# Fitting a nanobody to a bacterial virulence factor domain

A helical methionine stands out in the binding site of this virulence factor domain-containing protein from the Terrabacteria group, its flexible side chain surrounded by CDR1, CDR2 and CDR3 of the starting nanobody. The site continues across neighbouring strands that carry tryptophans and lysines.

Target sequence: MASYQVMYWKHIPSQVKAWDGEAEAKRMLPDYFQAAIDAYAMKDGSTDMDAYLEGWRWGPVEERAGGPQEVVGSLVEELTAANPRSRLLDPKPE

Starting nanobody: QVQLQESGGGLVQAGGSLRLSCTTSGFTENFLLFSWFRQAPGEEREFVGAILIFLGRTDYADSVKGRFTISRDNAKNTFYLQMNSLKTEDTAVYYCAKLDREDVGNSSRDYQYWGQGTQVTVSS

Predicted structure:
């Protein structure tokens, strides 16, 4: 059983981390997630340095069966499947 | 641990130019914001400018706008501060700092990694 969090910029995920005691794993999502963050920031005017930085947040701590490495791998697959590139270019993802 | 090392400081006449460099011990994908600060004796550390790694956007203190430019080596491990039209008020120790993605989630610009500094002296 590992704890995990997803890091977001506003609504767009960027990174996952998972841990079990002292064991920890981290994984960046595929590069198009950062490209989507940048595109959204340009589109909604969040290009002021402070406004852009304020968008980053950790999501809630959750738990999942498996070790940290297995959990981050499954999270990346799930987030990628749920967030195709075309969806991330839509300014109203839900 | 990531290490930052400044270089390129020295003595320069007012109106002159100088280019500072900052090298990192390595590039990481978590690297989000790179910044220059300066501190004159008896003064608090002052923001000079910053660059967002992915957007490439820059921001500068009003006192240096139009005179200073931040840039990055295409090889990714070196950041520069080009200082033109230098004034005696620019005399300070200049520091580079970086902000990782994980650290920005703690709110505000709370830089955890700093260089040792390089002295810039502008004579009249």
């Amino acid at each position: 059983m590992a704890s995990y969090q997803v890091m977001y910029w506003k609504h767009i995920p960027s990174q996952v981390k998972a841990w079990d005691g002292e064991a920890e794993a981290k994984r960046m999502l595929p590069d198009y997630f950062q490209a989507a963050i940048d595109a959204y920031a340009m589109k909604d005017g969040s290009t002021d340095m402070d406004a852009y930085l304020e968008g980053w947040r950790w999501g809630p701590v959750e738990e999942r069966a498996g070790g940290p490495q297995e959990v981050v791998g499954s999270l990346v697959e799930e987030l990628t499947a749920a967030n195709p590139r075309s969806r991330l270019l839509d300014p109203k993802p839900e | 641990q990531v290490q930052l090392q400044e270089s390129g400081g020295g003595l320069v006449q007012a109106g002159g130019s100088l280019r500072l460099s900052c090298t990192t011990s390595g590039f990481t994908e978590n690297f989000l914001l790179f910044s220059w600060f300066r501190q004159a004796p008896g003064e608090e550390r002052e923001f000079v400018g910053a660059i967002l790694i992915f957007l490439g956007r820059t921001d500068y203190a009003d006192s240096v706008k139009g005179r200073f430019t931040i840039s990055r080596d295409n090889a990714k491990n070196t950041f520069y501060l080009q200082m033109n039209s230098l004034k005696t008020e620019d005399t300070a120790v200049y520091y580079c700092a970086k902000l990782d993605r994980e650290d920005v989630g703690n709110s505000s610009r709370d830089y955890q990694y700093w260089g040792q500094g390089t002295q810039v002296t502008v004579s009249s």

All structures and binding outcomes here come from computation, and none has been measured. Numbering runs sequentially along each chain, without an antibody scheme. Each variant is made from, and compared with, the best design so far. Target residues are marked as such, and all others belong to the nanobody.

## 1. L33W+L55M

L33 in CDR1 rests against target M49, and L55 in CDR2 against target D38 and Y52. With tryptophan and methionine in their places, predicted affinity falls sharply. No reliable bound arrangement emerges. The bulky indole may not fit, but either replacement could be responsible, and neither is kept.

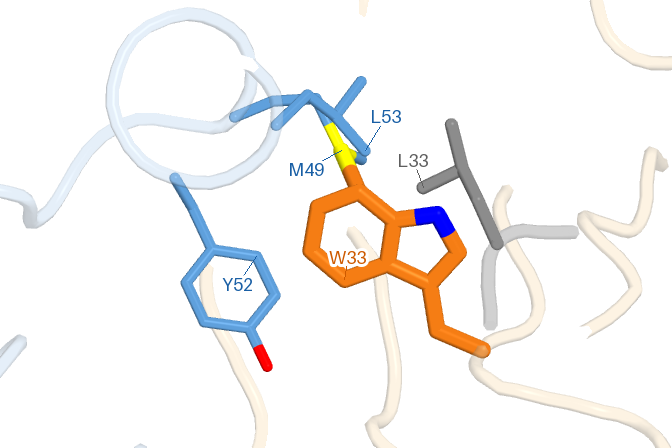
L33W, with the old side chain in gray, the new one in orange and target M49, Y52 and L53 in blue. Throughout, dashed lines are the polar contacts of just the one model drawn; the description keeps to bonds found in a majority of the models.

## 2. L33V

Valine shortens the leucine that touches target M49. Predicted affinity is about the same, so the starting design stays. V33 meets target L53 instead, while L55 reaches target T47 and R109 leaves target M49. A smaller aliphatic residue apparently trades one hydrophobic contact for another.

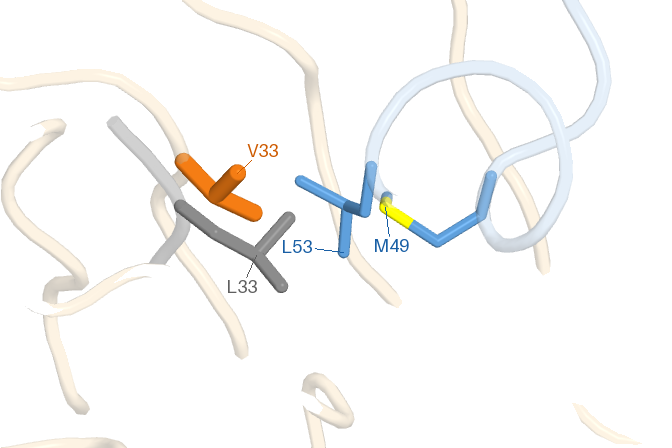
L33V beside target M49 and L53.

## 3. F54H

F54 in CDR2, which lies against target Q34, becomes histidine. The variant outperforms the starting design in silico and is carried forward. H54 has the same partner, so contacts alone do not explain the gain. A smaller, polar ring may be a better neighbour for a glutamine amide.

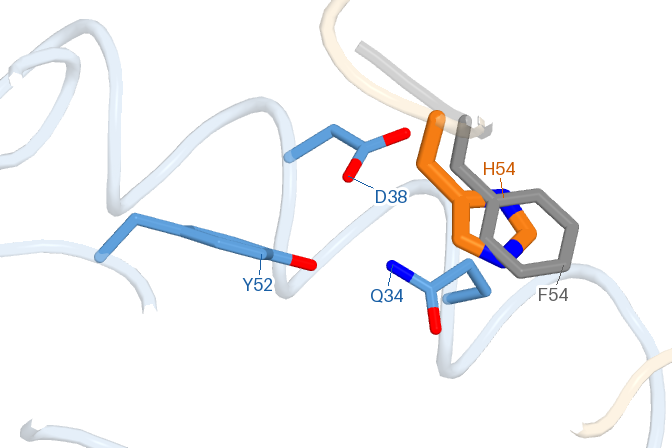
F54H with target Q34, D38 and Y52.

## 4. L52Y+R101Y

Tyrosine replaces both L52, which sits among target M49, Y52 and L53, and R101 in CDR3, which touches target M7 and W56 and hydrogen bonds to target S14 and Q34. Predicted affinity is lower, and the pair is dropped.

The nanobody's Y52 touches target M49 and bonds to its backbone but loses the leucine's other partners. Y101 keeps the packing without the hydrogen bonds. Either loss might outweigh new contacts elsewhere, including a salt bridge from E102 to target K17.

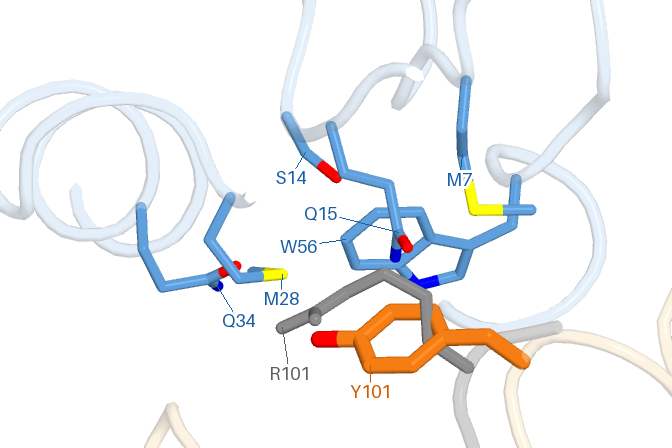
R101Y among target M7, S14, Q34 and W56.

## 5. E29N+L52M

E29 in CDR1 touches target M28, close to the like charge of target D31, and L52 contacts target M49, Y52 and L53. Asparagine and methionine leave predicted affinity essentially unchanged and are not adopted. N29 only grazes target D31, while M52 stretches along target T47, D48, M49 and Y52. Relief of repulsion and new packing may offset the contacts given up.

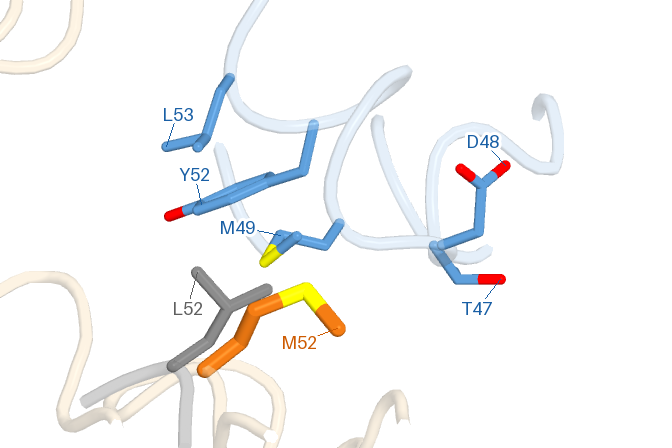
L52M alongside target T47, D48, M49, Y52 and L53.

## 6. L32N

L32 in CDR1 leans on target W56 and is exchanged for the similarly sized asparagine. The result is a predicted loss, so leucine stays. N32 still touches the tryptophan, but V104 loses target L53. An amide is costly to remove from water and probably makes a poorer cover for an indole than a hydrocarbon does.

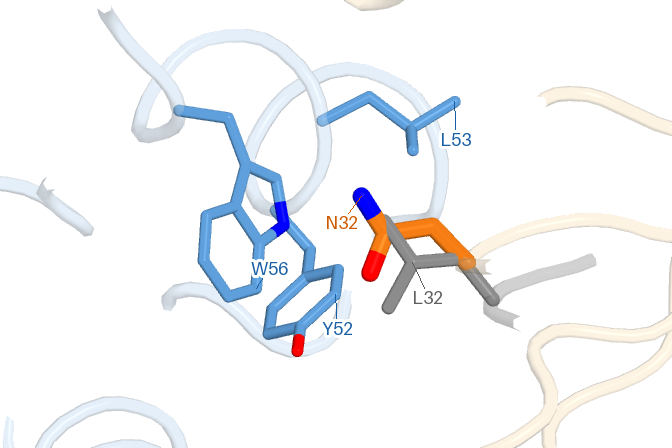
L32N near target Y52, L53 and W56.

## 7. L33V+R57N

Valine replaces L33 against target M49, and asparagine replaces R57 in CDR2 against target T47. Predicted affinity holds level, and neither is retained. V33 touches target M49 and L53, N57 hydrogen bonds to the backbone of target T47, and L55 also reaches that threonine. The new bond may do little more than repay the bonds to water that it displaces.

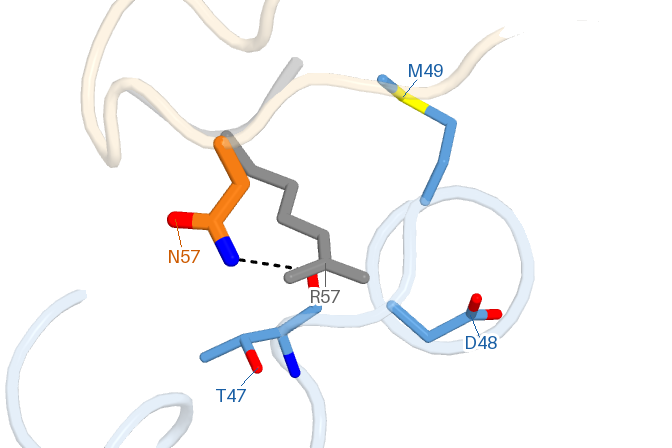
R57N next to target T47, D48 and M49.

## 8. I51Y+D59L

In CDR2, I51 only brushes target M49, whereas D59 rests against it. With tyrosine and leucine at these positions, the variant underperforms in silico and is set aside.

The nanobody shifts on the target. Y51 finds no lasting partner, L59 meets target M42 and T47, A50 leaves target M49, and L52 leaves target M49 and Y52. Fresh contacts from L32, L33 and F47 apparently fail to compensate for the disturbed CDR2 packing.

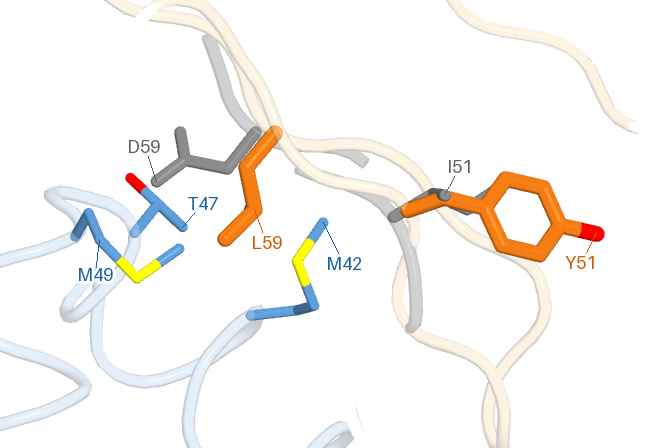
I51Y+D59L with target M42, T47 and M49, the earlier nanobody superimposed on the new pose.

## 9. L33W

Tryptophan alone now replaces L33 beside target M49. Predicted affinity is far lower, again with no dependable bound structure, and leucine remains. This replacement is therefore sufficient for a loss like that of variant 1. Since valine is tolerated, the likely limit at position 33 is space.

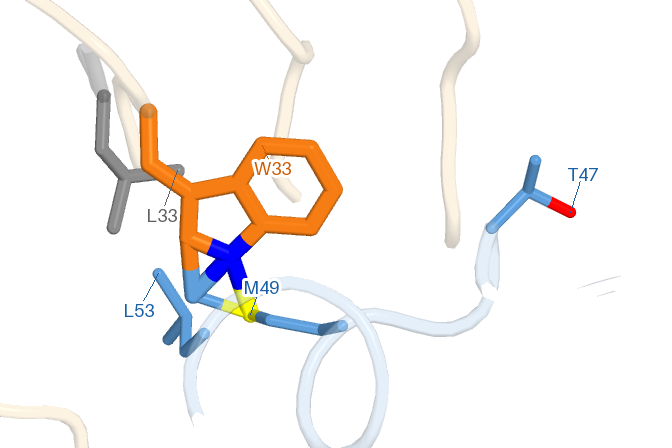
L33W with target T47, M49 and L53.

## 10. N30Y+R57T

N30 in CDR1, which at this stage only skims target Q15 and M28, becomes tyrosine. R57, against target T47, becomes threonine. Predicted affinity rises, and both replacements are carried forward.

Y30 spreads over target Q15, K26 and M28, and T57 hydrogen bonds to the backbone of target T47. L55 also gains target T47, and E102 bonds to target Q15. The ring plausibly covers surface that asparagine cannot reach, but the gain belongs to the pair.

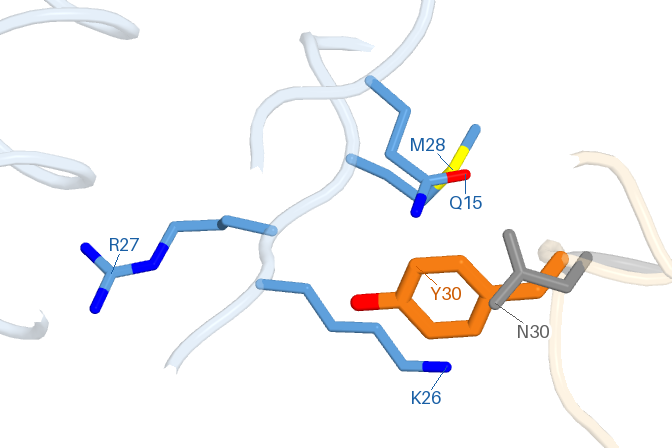
N30Y beside target Q15, K26, R27 and M28.

## 11. Y30N+H54F

Y30, lying across target Q15, K26 and M28, and H54, against target Q34, return to their starting identities. Predicted affinity falls, so both reversions are discarded. N30 makes only glancing contact, while F54 still meets target Q34. In CDR3, R101, E102 and V104 lose target M28, Q15 and L53, respectively. The result agrees with variants 3 and 10, without separating the two positions.

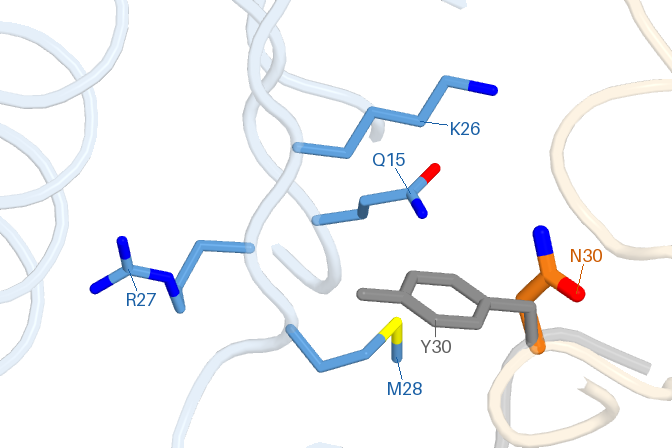
Y30N with target Q15, K26, R27 and M28.

## 12. E29V+G105A

Valine replaces E29 on target M28, and alanine replaces G105 in CDR3, which scarcely reaches target M7, W56 and W58. The pair brings a predicted gain and becomes the best design so far.

V29 keeps the methionine contact, A105 nestles against target M7, W56, R57 and W58, and E102 adds contact with target M7. The extra methyl group may fill a small hollow, and valine removes a negative charge near target D31. Either effect, or both, could contribute.

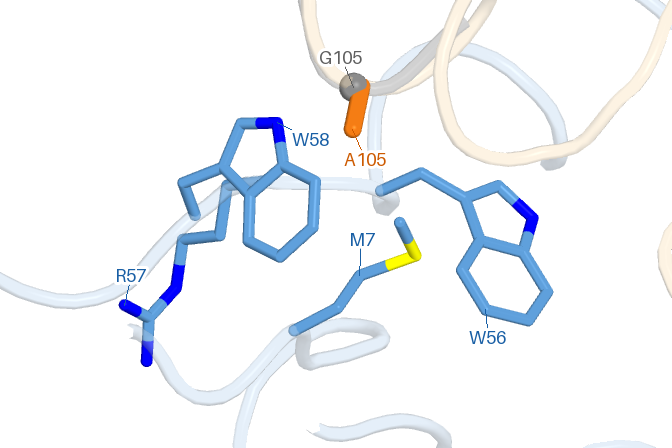
G105A among target M7, W56, R57 and W58.

## 13. E102D+V104A

Two CDR3 side chains are shortened. E102 lies along target M7 and W58 and forms a salt bridge with target K26, while V104 spans target L53 and W56. The predicted loss is large, and the variant is rejected.

D102 retains only the salt bridge, and A104 only target W56. Reduced nonpolar packing is a likely cause, which a salt bridge gained between R109 and target D50 does not rescue.

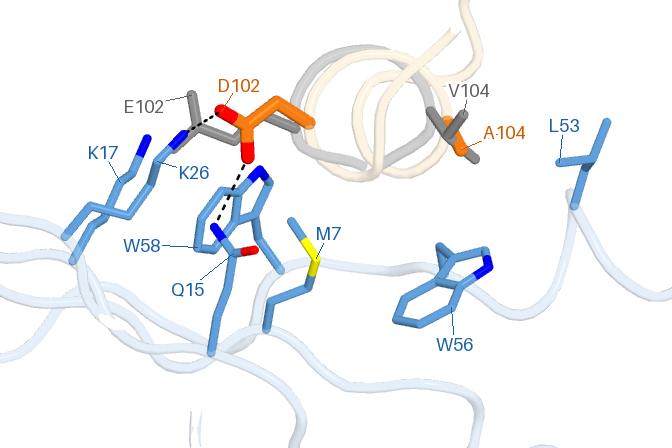
E102D+V104A with target M7, K26, L53, W56 and W58.

## 14. V104A+Y111P

Alanine replaces V104, which touches target L53 and W56, and proline replaces Y111 in CDR3, which has no persistent target contact. Predicted affinity is lower, and neither is kept. A104 loses target L53, and P111 likewise has no steady partner. The missing packing may be responsible, although proline could also alter the loop by restricting its backbone.

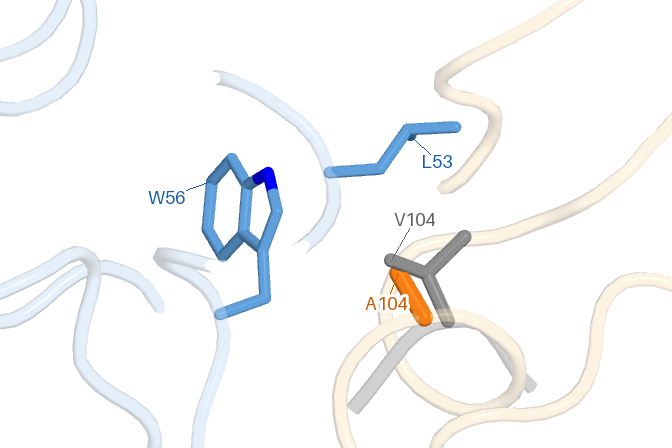
V104A beside target L53 and W56.

## 15. V29R+V104A

V29 on target M28 becomes arginine, while V104 on target L53 and W56 becomes alanine. This variant underperforms in silico, leaving the best design so far in place.

R29 keeps target M28 and forms a salt bridge with target D31, and R109 pairs with target D50, but A104 again loses target L53. Surface salt bridges often yield little because water competes for both charges, so they may not repay the lost packing.

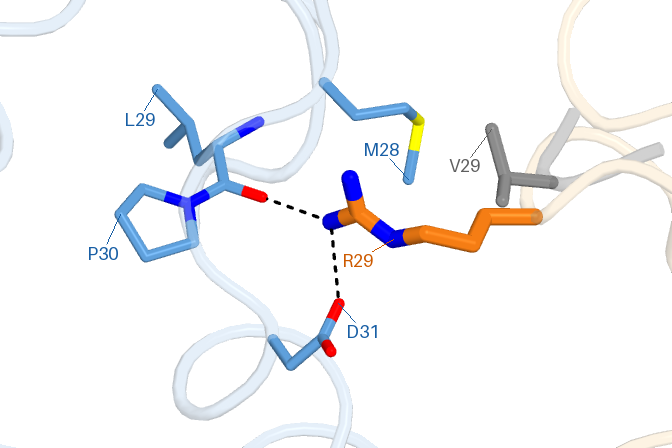
V29R near target M28, L29, P30 and D31.

## 16. R101A+E102D

R101 touches target M7, Q15, M28 and W56 and hydrogen bonds to target S14 and Q34. E102 touches target M7 and W58 and pairs with target K26. Trimming them to alanine and aspartate leaves predicted affinity about where it was, and the pair is not taken up.

A101 keeps only target M7. D102 now pairs with target K17 and bonds to target W58, while Y30 leaves target K26 to bond to target Q34 and touch target W56. This reorganization may compensate for the missing arginine and for contacts lost by V29 and A105.

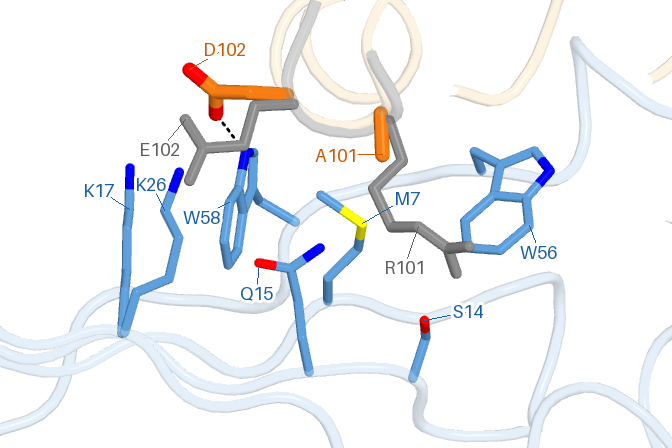
R101A+E102D among target M7, S14, Q15, K17, K26, W56 and W58.

## 17. E102D+N106S

Aspartate replaces E102, the partner of target M7, K26 and W58, and serine replaces N106 in CDR3, which hydrogen bonds to target W58. Predicted affinity falls, and both are dropped. D102 holds the salt bridge and bonds to target Q15 but loses its packing, while S106 hardly reaches target W58. Withdrawal from this tryptophan may account for the loss.

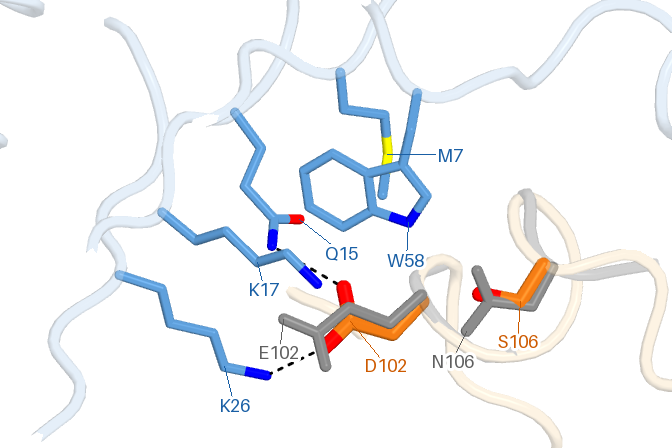
E102D+N106S with target M7, Q15, K17, K26 and W58.

## 18. E102D

Here E102 alone is shortened, from a side chain that lies on target M7 and W58 and pairs with target K26. Predicted affinity is lower, so glutamate stays. D102 keeps the salt bridge and bonds to target Q15, but the packing disappears.

Glutamate's extra methylene thus seems useful unless its neighbours reorganize, as in variant 16. The greater loss in variant 13 also suggests that V104A carries a cost of its own.

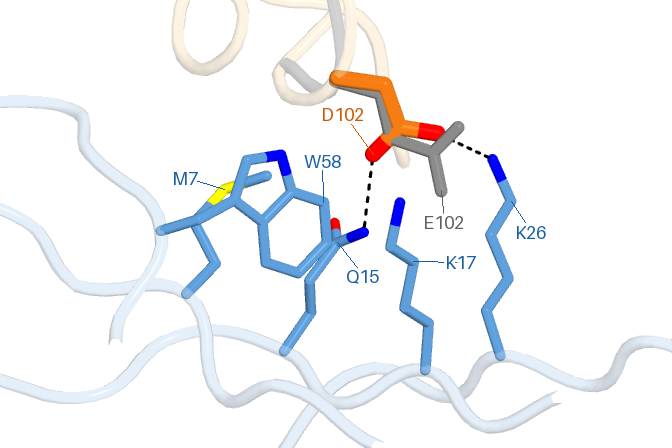
E102D beside target M7, Q15, K17, K26 and W58.

## What this target wants from a binder

The best design overall is variant 12, which carries E29V+N30Y+F54H+R57T+G105A. Its predicted affinity is far higher than that of the starting nanobody, although confidence in the modelled interface is only moderate.

Final nanobody: QVQLQESGGGLVQAGGSLRLSCTTSGFTVYFLLFSWFRQAPGEEREFVGAILIHLGTTDYADSVKGRFTISRDNAKNTFYLQMNSLKTEDTAVYYCAKLDREDVANSSRDYQYWGQGTQVTVSS

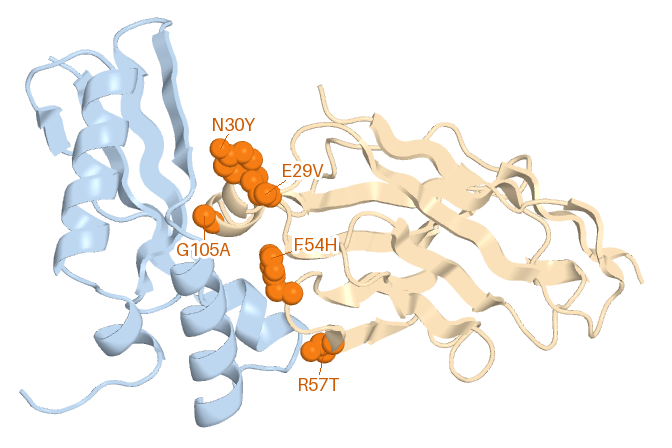
The whole final complex, with the target in pale blue, the nanobody in pale orange and the side chains that differ from the start as orange spheres.

On the helical side of the site, the predictions favor aliphatic packing around target M49, Y52 and L53. Position 33 accepts leucine or valine, and L52 packs on this helix together with A50 and D59. Histidine is preferred to phenylalanine at position 54, beside target Q34. A small polar residue at position 57 can bond to the backbone of target T47, though that bond has no demonstrated benefit by itself.

On the strand side, the predictions favor close nonpolar cover of target M7, M28, W56 and W58. This means leucine at position 32, glutamate at 102 for both packing and charge, and valine at 104 to span target W56 and L53. Valine at 29, tyrosine at 30 and alanine at 105 fit the same pattern, although each enters as part of a pair. R101 and N106 supply hydrogen bonds, but the arginine is dispensable in the combination R101A+E102D.

The predictions argue most strongly against tryptophan at position 33 and against shortening positions 102 and 104 together. They also disfavor asparagine at position 32 and the paired replacements L52Y+R101Y and I51Y+D59L. Across these variants, an added salt bridge or hydrogen bond seldom makes up for lost hydrophobic contact.